Nanobody design against a lasso peptide biosynthesis B2 protein

An arginine on a helix, with a long aliphatic stem and a charged tip, marked the binding site on this target, the lasso peptide biosynthesis B2 protein of Microbulbifer elongatus. The binder was a nanobody of 113 residues. All structures and effects described here came from computation, and none was measured by experiment.

Target sequence, possibly one domain of the protein: MTWLRDGQPRGRPQFKIVDIYRFFVSVGYAVLSKRLLHFRKIVSLADKSRKSAPPAGSVSIESLAALVRIFDWLRPFAFKKTDECFLYCWALSRFLGKYGIYPSWVFAVQEQPFAAHCWLQHESYVLTDIPFNLRRMTPILVI

Starting nanobody, numbered sequentially rather than by an antibody scheme: DVQLQASGGGSVQAGGSLRLSCVASQNILKFIYLGWYRQVPGSQRERVALIFIDTPRYAGSVEGRFTISRDNAKNSIYLQMNNLKPEDSAVYYCRAAPKPSYWGQGTQVTVSS

A model of the two together, with the target as the first chain:
Amino acid sequence: MTWLRDGQPRGRPQFKIVDIYRFFVSVGYAVLSKRLLHFRKIVSLADKSRKSAPPAGSVSIESLAALVRIFDWLRPFAFKKTDECFLYCWALSRFLGKYGIYPSWVFAVQEQPFAAHCWLQHESYVLTDIPFNLRRMTPILVI
Amino acid sequence: DVQLQASGGGSVQAGGSLRLSCVASQNILKFIYLGWYRQVPGSQRERVALIFIDTPRYAGSVEGRFTISRDNAKNSIYLQMNNLKPEDSAVYYCRAAPKPSYWGQGTQVTVSS
């Protein structure tokens, strides 16, 4: 697995006003749905949305990385990056969906010490985490 | 604190079946991870089956023979064990996790040749 953003510039990404709009709409939906719905329902909605998506054409890794950079640049203005990998993955999945991109949502566990974690992944690229930090995680659900 | 009470173990001939039960003292729906583990003396506990959210998963050695299930109304988790083999003999523990992780007290399963 490769970190999608490895070697990417750290400064302000190039973005359009539509990217800002799509970001806040997606984060607003994710935050509200997390407050109003049980996590089981959110997982069900994500699974249905991905399975109902039109077949994607080739996804450019450069385009995907650029979108994730935009999301990560804007995210601190909307919510803090916390131990809540669920909200981050849910919000980012909604944002990427505005561009017709539907990465896998991987849920994994580690035994010693016990921990549960989730991330978004496209092929061998991890969008949300440095892959070395996931080396002891065992995937148990992919949607 | 959540308490998990495991039961249903016993002795059975190879090829037989047993059904393990684990009753929780609180609503099991608050846990995203529910599982069954087993331990032979001198070995580490090994995961046998789990339900993550609503998705069951199994160790390769028991797939097709064991079925994990849940009854939310009874706050109970079950492990149906079919076609038992002597190597399935162990103490079986249920688990509810995370935040925090809880264990049942264990129930002995003994499978004779």

The arginine was target R40, with F39 and V43 nearby. The target's strands contributed F107, V109, I140 and L141, and its loops E111 and F114. The nanobody met this surface with all three CDRs and with framework residues Y37 and R47. Each trial was built on and compared with the best design so far, called the current lead, which at first was the starting nanobody.

Trial 1. Y33T + R57H reduced predicted binding. In the current lead, Y33 of CDR1 lay against target V109 and F114, while R57 of CDR2 packed on target I140 and hydrogen-bonded to its backbone. The variant could not be placed with confidence, so its contacts were unknown. Both replacements were shorter and may have fallen short of their partners. Neither was kept.

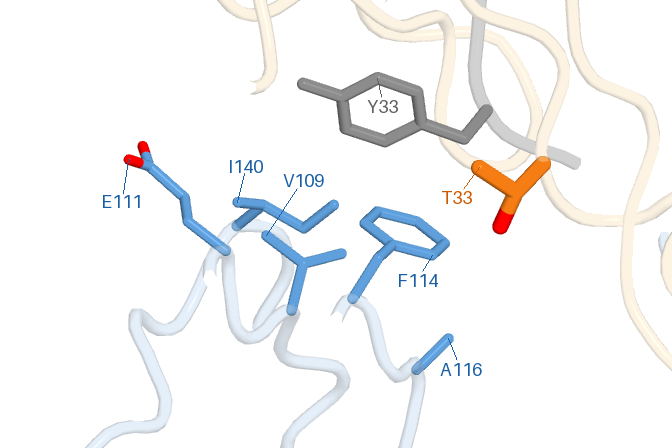
Y33T near target V109, E111 and F114, with the old side chain in gray, the new one in orange and target residues in blue. Each close-up shows one of several predicted models, with close polar atoms joined by dashes; the text goes by what most predictions agree on, which may be fewer bonds.

Trial 2. With R57L + P98M, predicted binding was reduced, and the pair was dropped. Leucine had no side-chain donor to replace the bond from R57 to the target backbone. In CDR3, methionine replaced a rigid proline that had rested on target F114 and A116. Either change could have mattered, but no reliable pose emerged to show how.

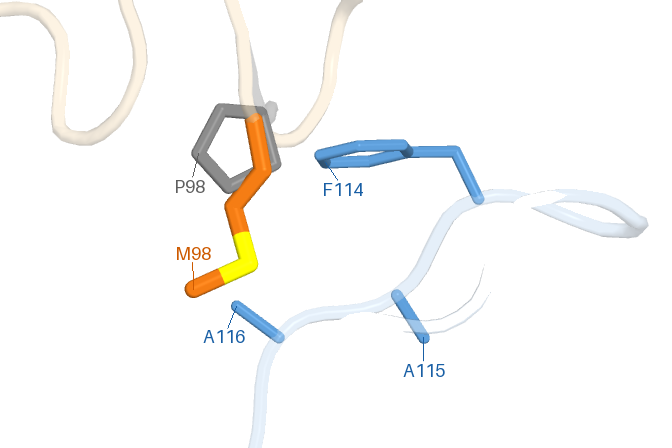
P98M near target F114, A115 and A116, with the variant overlaid on the earlier design's pose.

Trial 3. F52Y + R57T was expected to hurt and was set aside. F52 of CDR2 had sat against the hydrophobic target residues F107, I140 and L141, where an added hydroxyl might lack a partner. Threonine had far less reach than R57 toward the I140 backbone. These were only inferences, since the binding geometry was again uncertain.

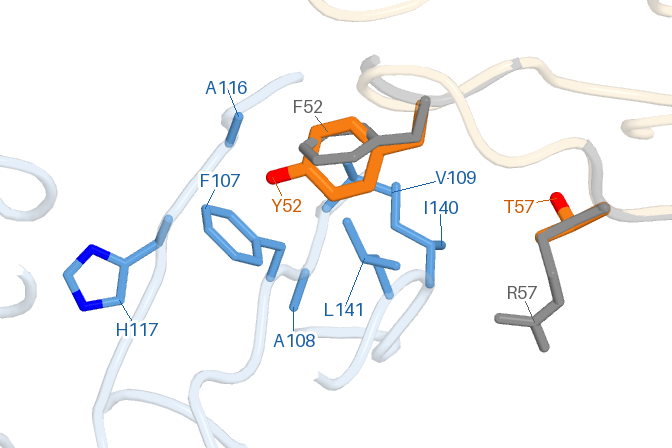
F52Y + R57T near target F107, V109, I140 and L141, with the variant overlaid on the earlier design's pose.

Trial 4. L29T + D54S reduced predicted binding and was not retained. L29 of CDR1 had only grazed target F39 and R40, whereas D54 of CDR2 formed a salt bridge with R40. Serine gave up that charge and offered little packing surface in return. Without a dependable model of the complex, the cause stayed unresolved.

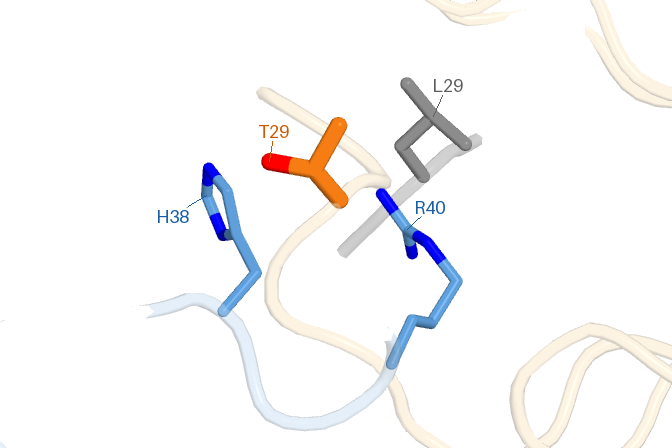
L29T beside target H38 and R40.

Trial 5. L29P + I53P was expected to hurt, so the current lead stood. I53 of CDR2 had packed on target F39, R40 and V43, and its backbone hydrogen-bonded to R40. Proline would have shortened that side chain and constrained the backbone in both edited loops. No trustworthy pose was available to check this.

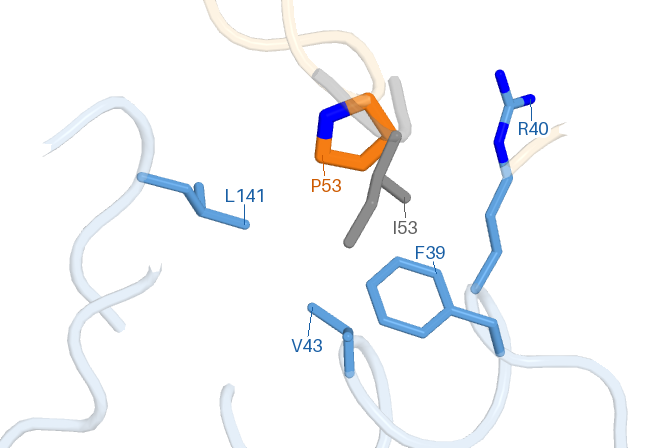
I53P beside target F39, R40, V43 and L141.

Trial 6. For F52K + P98I, predicted binding was reduced, and both edits were discarded. Lysine put a charge where F52 had met the nonpolar strand surface around target F107, a plausible cost. Isoleucine replaced the proline that had touched target F114 and A116. The variant's placement was too uncertain to separate the effects.

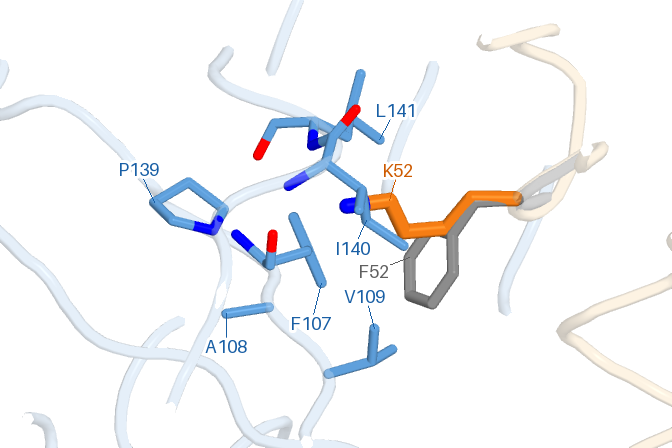
F52K near target F107, V109, I140 and L141, with the variant overlaid on the earlier design's pose.

Trial 7. I53V + D54E reduced predicted binding and was not carried forward. Both edits were conservative: valine trimmed a carbon from the side chain that packed on the target helix, and glutamate lengthened the partner of target R40. Even so, the model found no convincing pose. Preserving chemical class was evidently not enough for this pair.

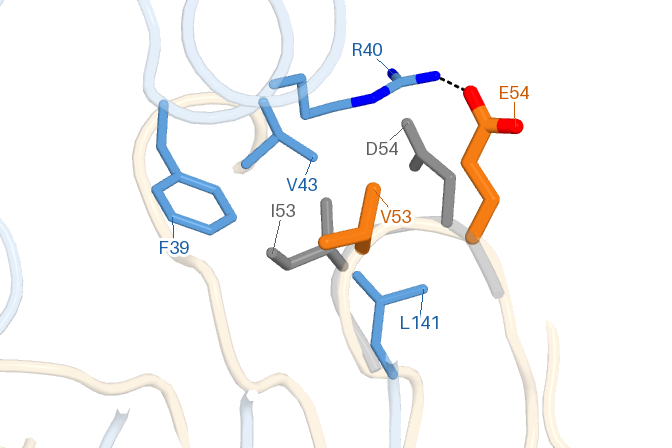
I53V + D54E beside target F39, R40, V43 and L141.

Trial 8. D54T + P98R + P100N improved predicted binding by a large margin, and the variant became the current lead. T54 packed on target R40 in place of the salt bridge, so an acid was not required there. R98 packed on target F39, where proline had touched F114 and A116. Position 100 of CDR3 made no consistent contact before or after.

Elsewhere in the binder, I53 reached target F107, R95 hydrogen-bonded to the backbone of target E111, and S101 packed on target F114. Removing two prolines may have let CDR3 settle differently, but no single edit could be credited.

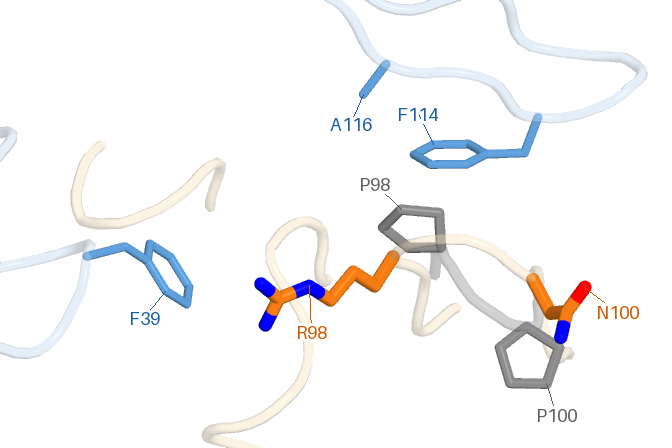
P98R + P100N near target F39, F114 and A116.

Trial 9. L29W + K30N was expected to hurt and was not adopted. The backbone of L29 had hydrogen-bonded to target R40, and K30 had no stable partner. In a shifted pose, W29 packed on target K34, I42 and F86 and bonded to the K34 backbone. N30 bonded to target E84 and the backbone of F86 and L87.

Binder I32 also gained packing, but Y37 and R47 lost their hydrogen bond and salt bridge to target E111, and F52 left target L141. The new contacts apparently did not repay those losses.

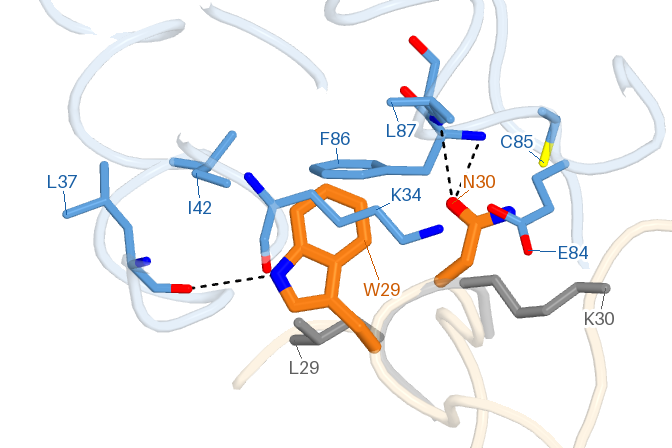
L29W + K30N near target K34, I42, E84, F86 and L87, with the old binder overlaid on the new pose.

Trial 10. Predicted binding was improved by L29E + L50I, which gave the next current lead. E29 kept the backbone hydrogen bond to target R40 but formed no salt bridge. In CDR2, I50 packed on target I140, which leucine had only brushed. Binder F52 gained target A108, and binder I53 took over target L141 from F52 and T55. A closer fit on the strands may explain the gain, though the edits were not tested apart.

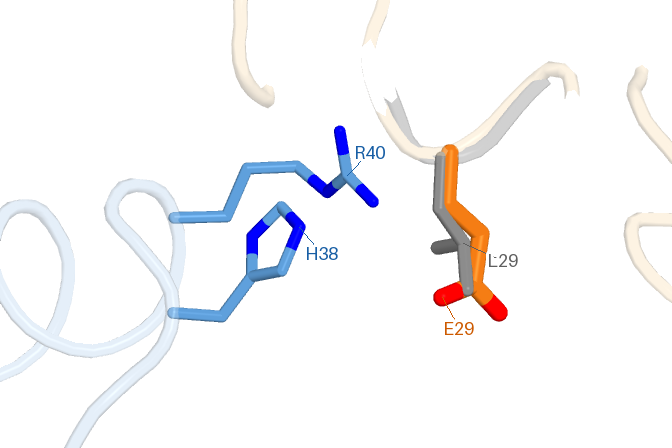
L29E beside target H38 and R40.

Trial 11. E29W + K30N sharply reduced predicted binding and was rejected. The pose moved again: position 29 exchanged its bond to target R40 for contacts with K34, I42 and F86, and position 30 went from skimming target F39 to packing on E84. Binder R98 and K99 gained backbone bonds to target A116. However, Y33 lost target V109, and both Y33 and Y37 lost hydrogen bonds to target E111. As in trial 9, the decline accompanied a loss of bonds to that glutamate.

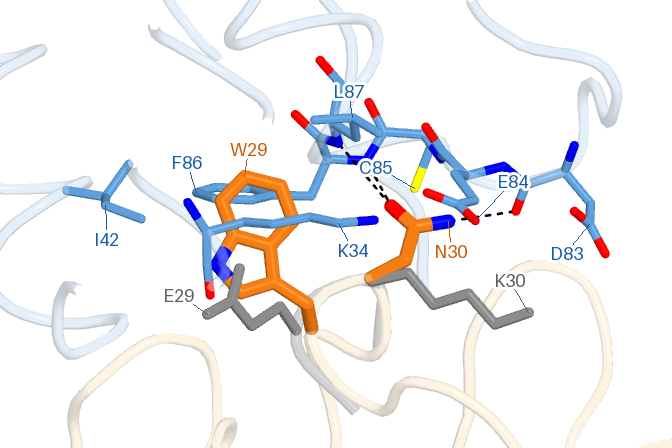
E29W + K30N near target K34, I42, E84 and F86, with the old binder overlaid on the new pose.

Trial 12. E29W + P56T was expected to help, and both edits entered the current lead. This time W29 kept the backbone bond to target R40 and added packing on target H38, a ring well suited to an aromatic neighbor. Position 56 of CDR2 had no lasting contact in either form, but nearby T54 gained target V43 and T55 regained target L141, perhaps because the loop relaxed. Tryptophan was thus acceptable at 29, and the earlier shifts may have depended on its pairing with K30N.

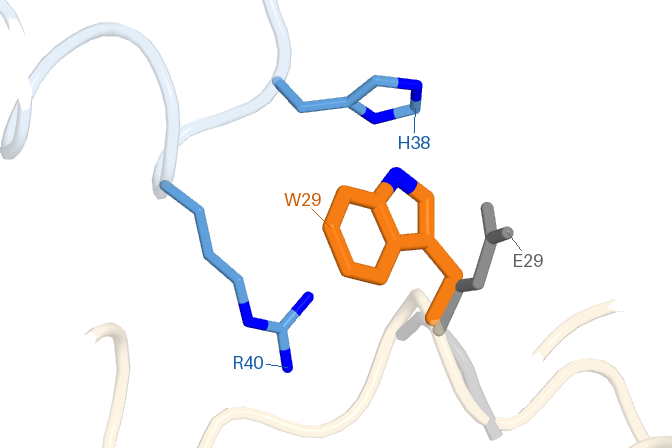
E29W beside target H38 and R40.

Trial 13. With W29M + I32P, predicted binding was improved, and this variant took over as the current lead. M29 still packed on target H38, and its backbone now bonded to H38 as well as R40. P32 packed on target F39 as isoleucine had, and binder I53 picked up packing on R40. Proline may have steadied CDR1 while the slimmer methionine let the backbone approach, but their shares were unknown.

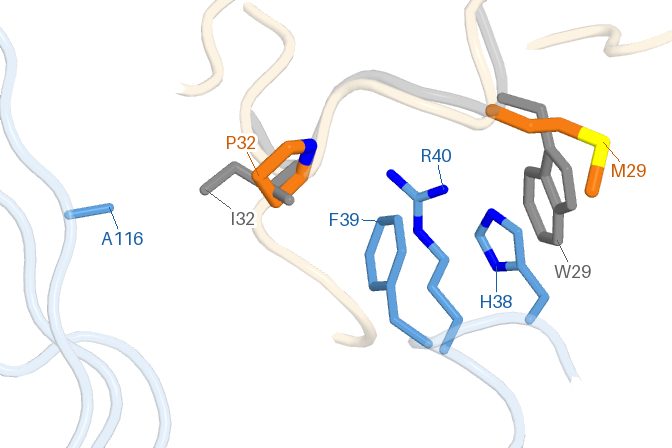
W29M + I32P near target H38, F39 and R40.

Trial 14. F52Y + T54L was expected to hurt greatly and was not kept. Y52 retained target F107, V109 and I140 but lost A108. L54 packed on target V43 and S44, giving up the contact threonine had made with R40. In CDR1, the backbone bonds from M29 to target H38 and R40, and from F31 to R40, disappeared. The bulkier CDR2 side chains may have disturbed the fit around R40, with effects that reached the neighboring loop.

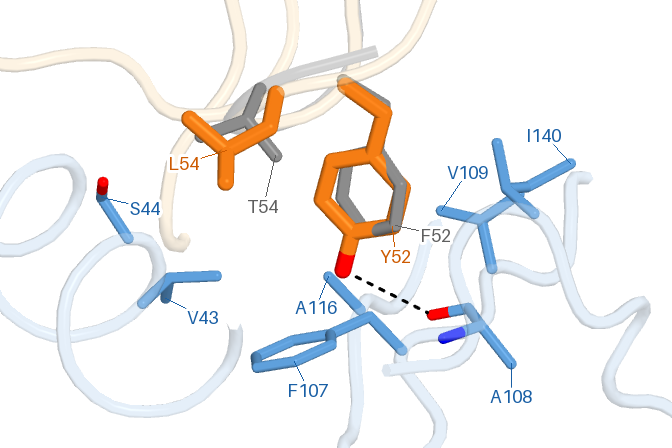
F52Y + T54L near target V43, S44, F107, A108, V109 and I140.

Trial 15. M29V + K30N + I53L reduced predicted binding, leaving the current lead in place. V29 still packed on target H38 and bonded to R40, but lost the backbone bond to H38. Position 30 remained marginal. L53 kept target F39, F107 and L141 but lost V43, along with both packing and the backbone bond to R40. Binder R95 gained packing on target F114. Leucine branches farther from the backbone than isoleucine and may have fitted the helix less well, though the other edits could have contributed.

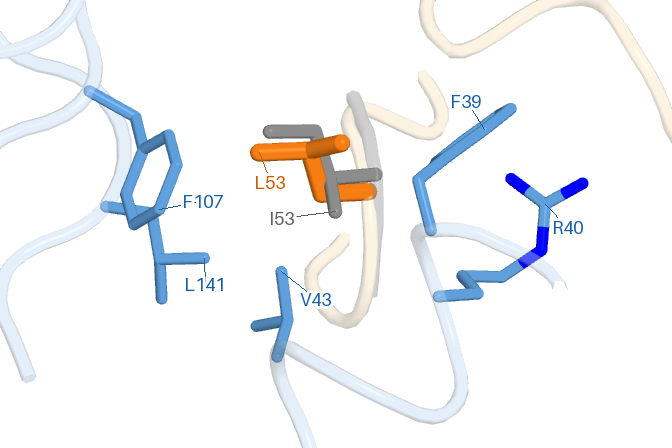
I53L near target F39, R40, V43, F107 and L141.

The best design was that of trial 13, carrying L29M + I32P + L50I + D54T + P56T + P98R + P100N relative to the start. Its predicted binding was greatly improved, and its interface was modelled with confidence.

Final nanobody: DVQLQASGGGSVQAGGSLRLSCVASQNIMKFPYLGWYRQVPGSQRERVAIIFITTTRYAGSVEGRFTISRDNAKNSIYLQMNNLKPEDSAVYYCRAARKNSYWGQGTQVTVSS

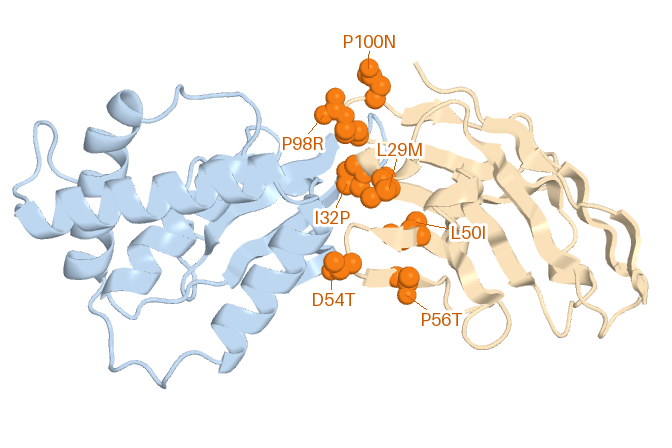
The whole final complex, with the target in pale blue, the binder in pale orange and side chains that differ from the start as orange spheres.

The predictions favored a binder that surrounded target R40 with packing and backbone hydrogen bonds. Binder M29 and F31 supplied backbone bonds, the small, branched T54 supplied packing, and I53 did both while spanning helix and strands. The target's nonpolar surface suited rings: F52 on F107, A108, V109 and I140, Y33 on V109 and F114, and P32 on F39. Target E111 was best served by donors and positive charges from Y33, Y37, R47 and R95, while the long R57 reached the I140 backbone.

The predictions disfavored added polarity at binder position 52, a bulky leucine at 54, and replacement of I53, R57 or K30, although each of these was tried only alongside other edits. Position 29 accepted varied side chains when its backbone stayed on target R40. New contacts around target K34 and F86 were best avoided when they cost the bonds to E111.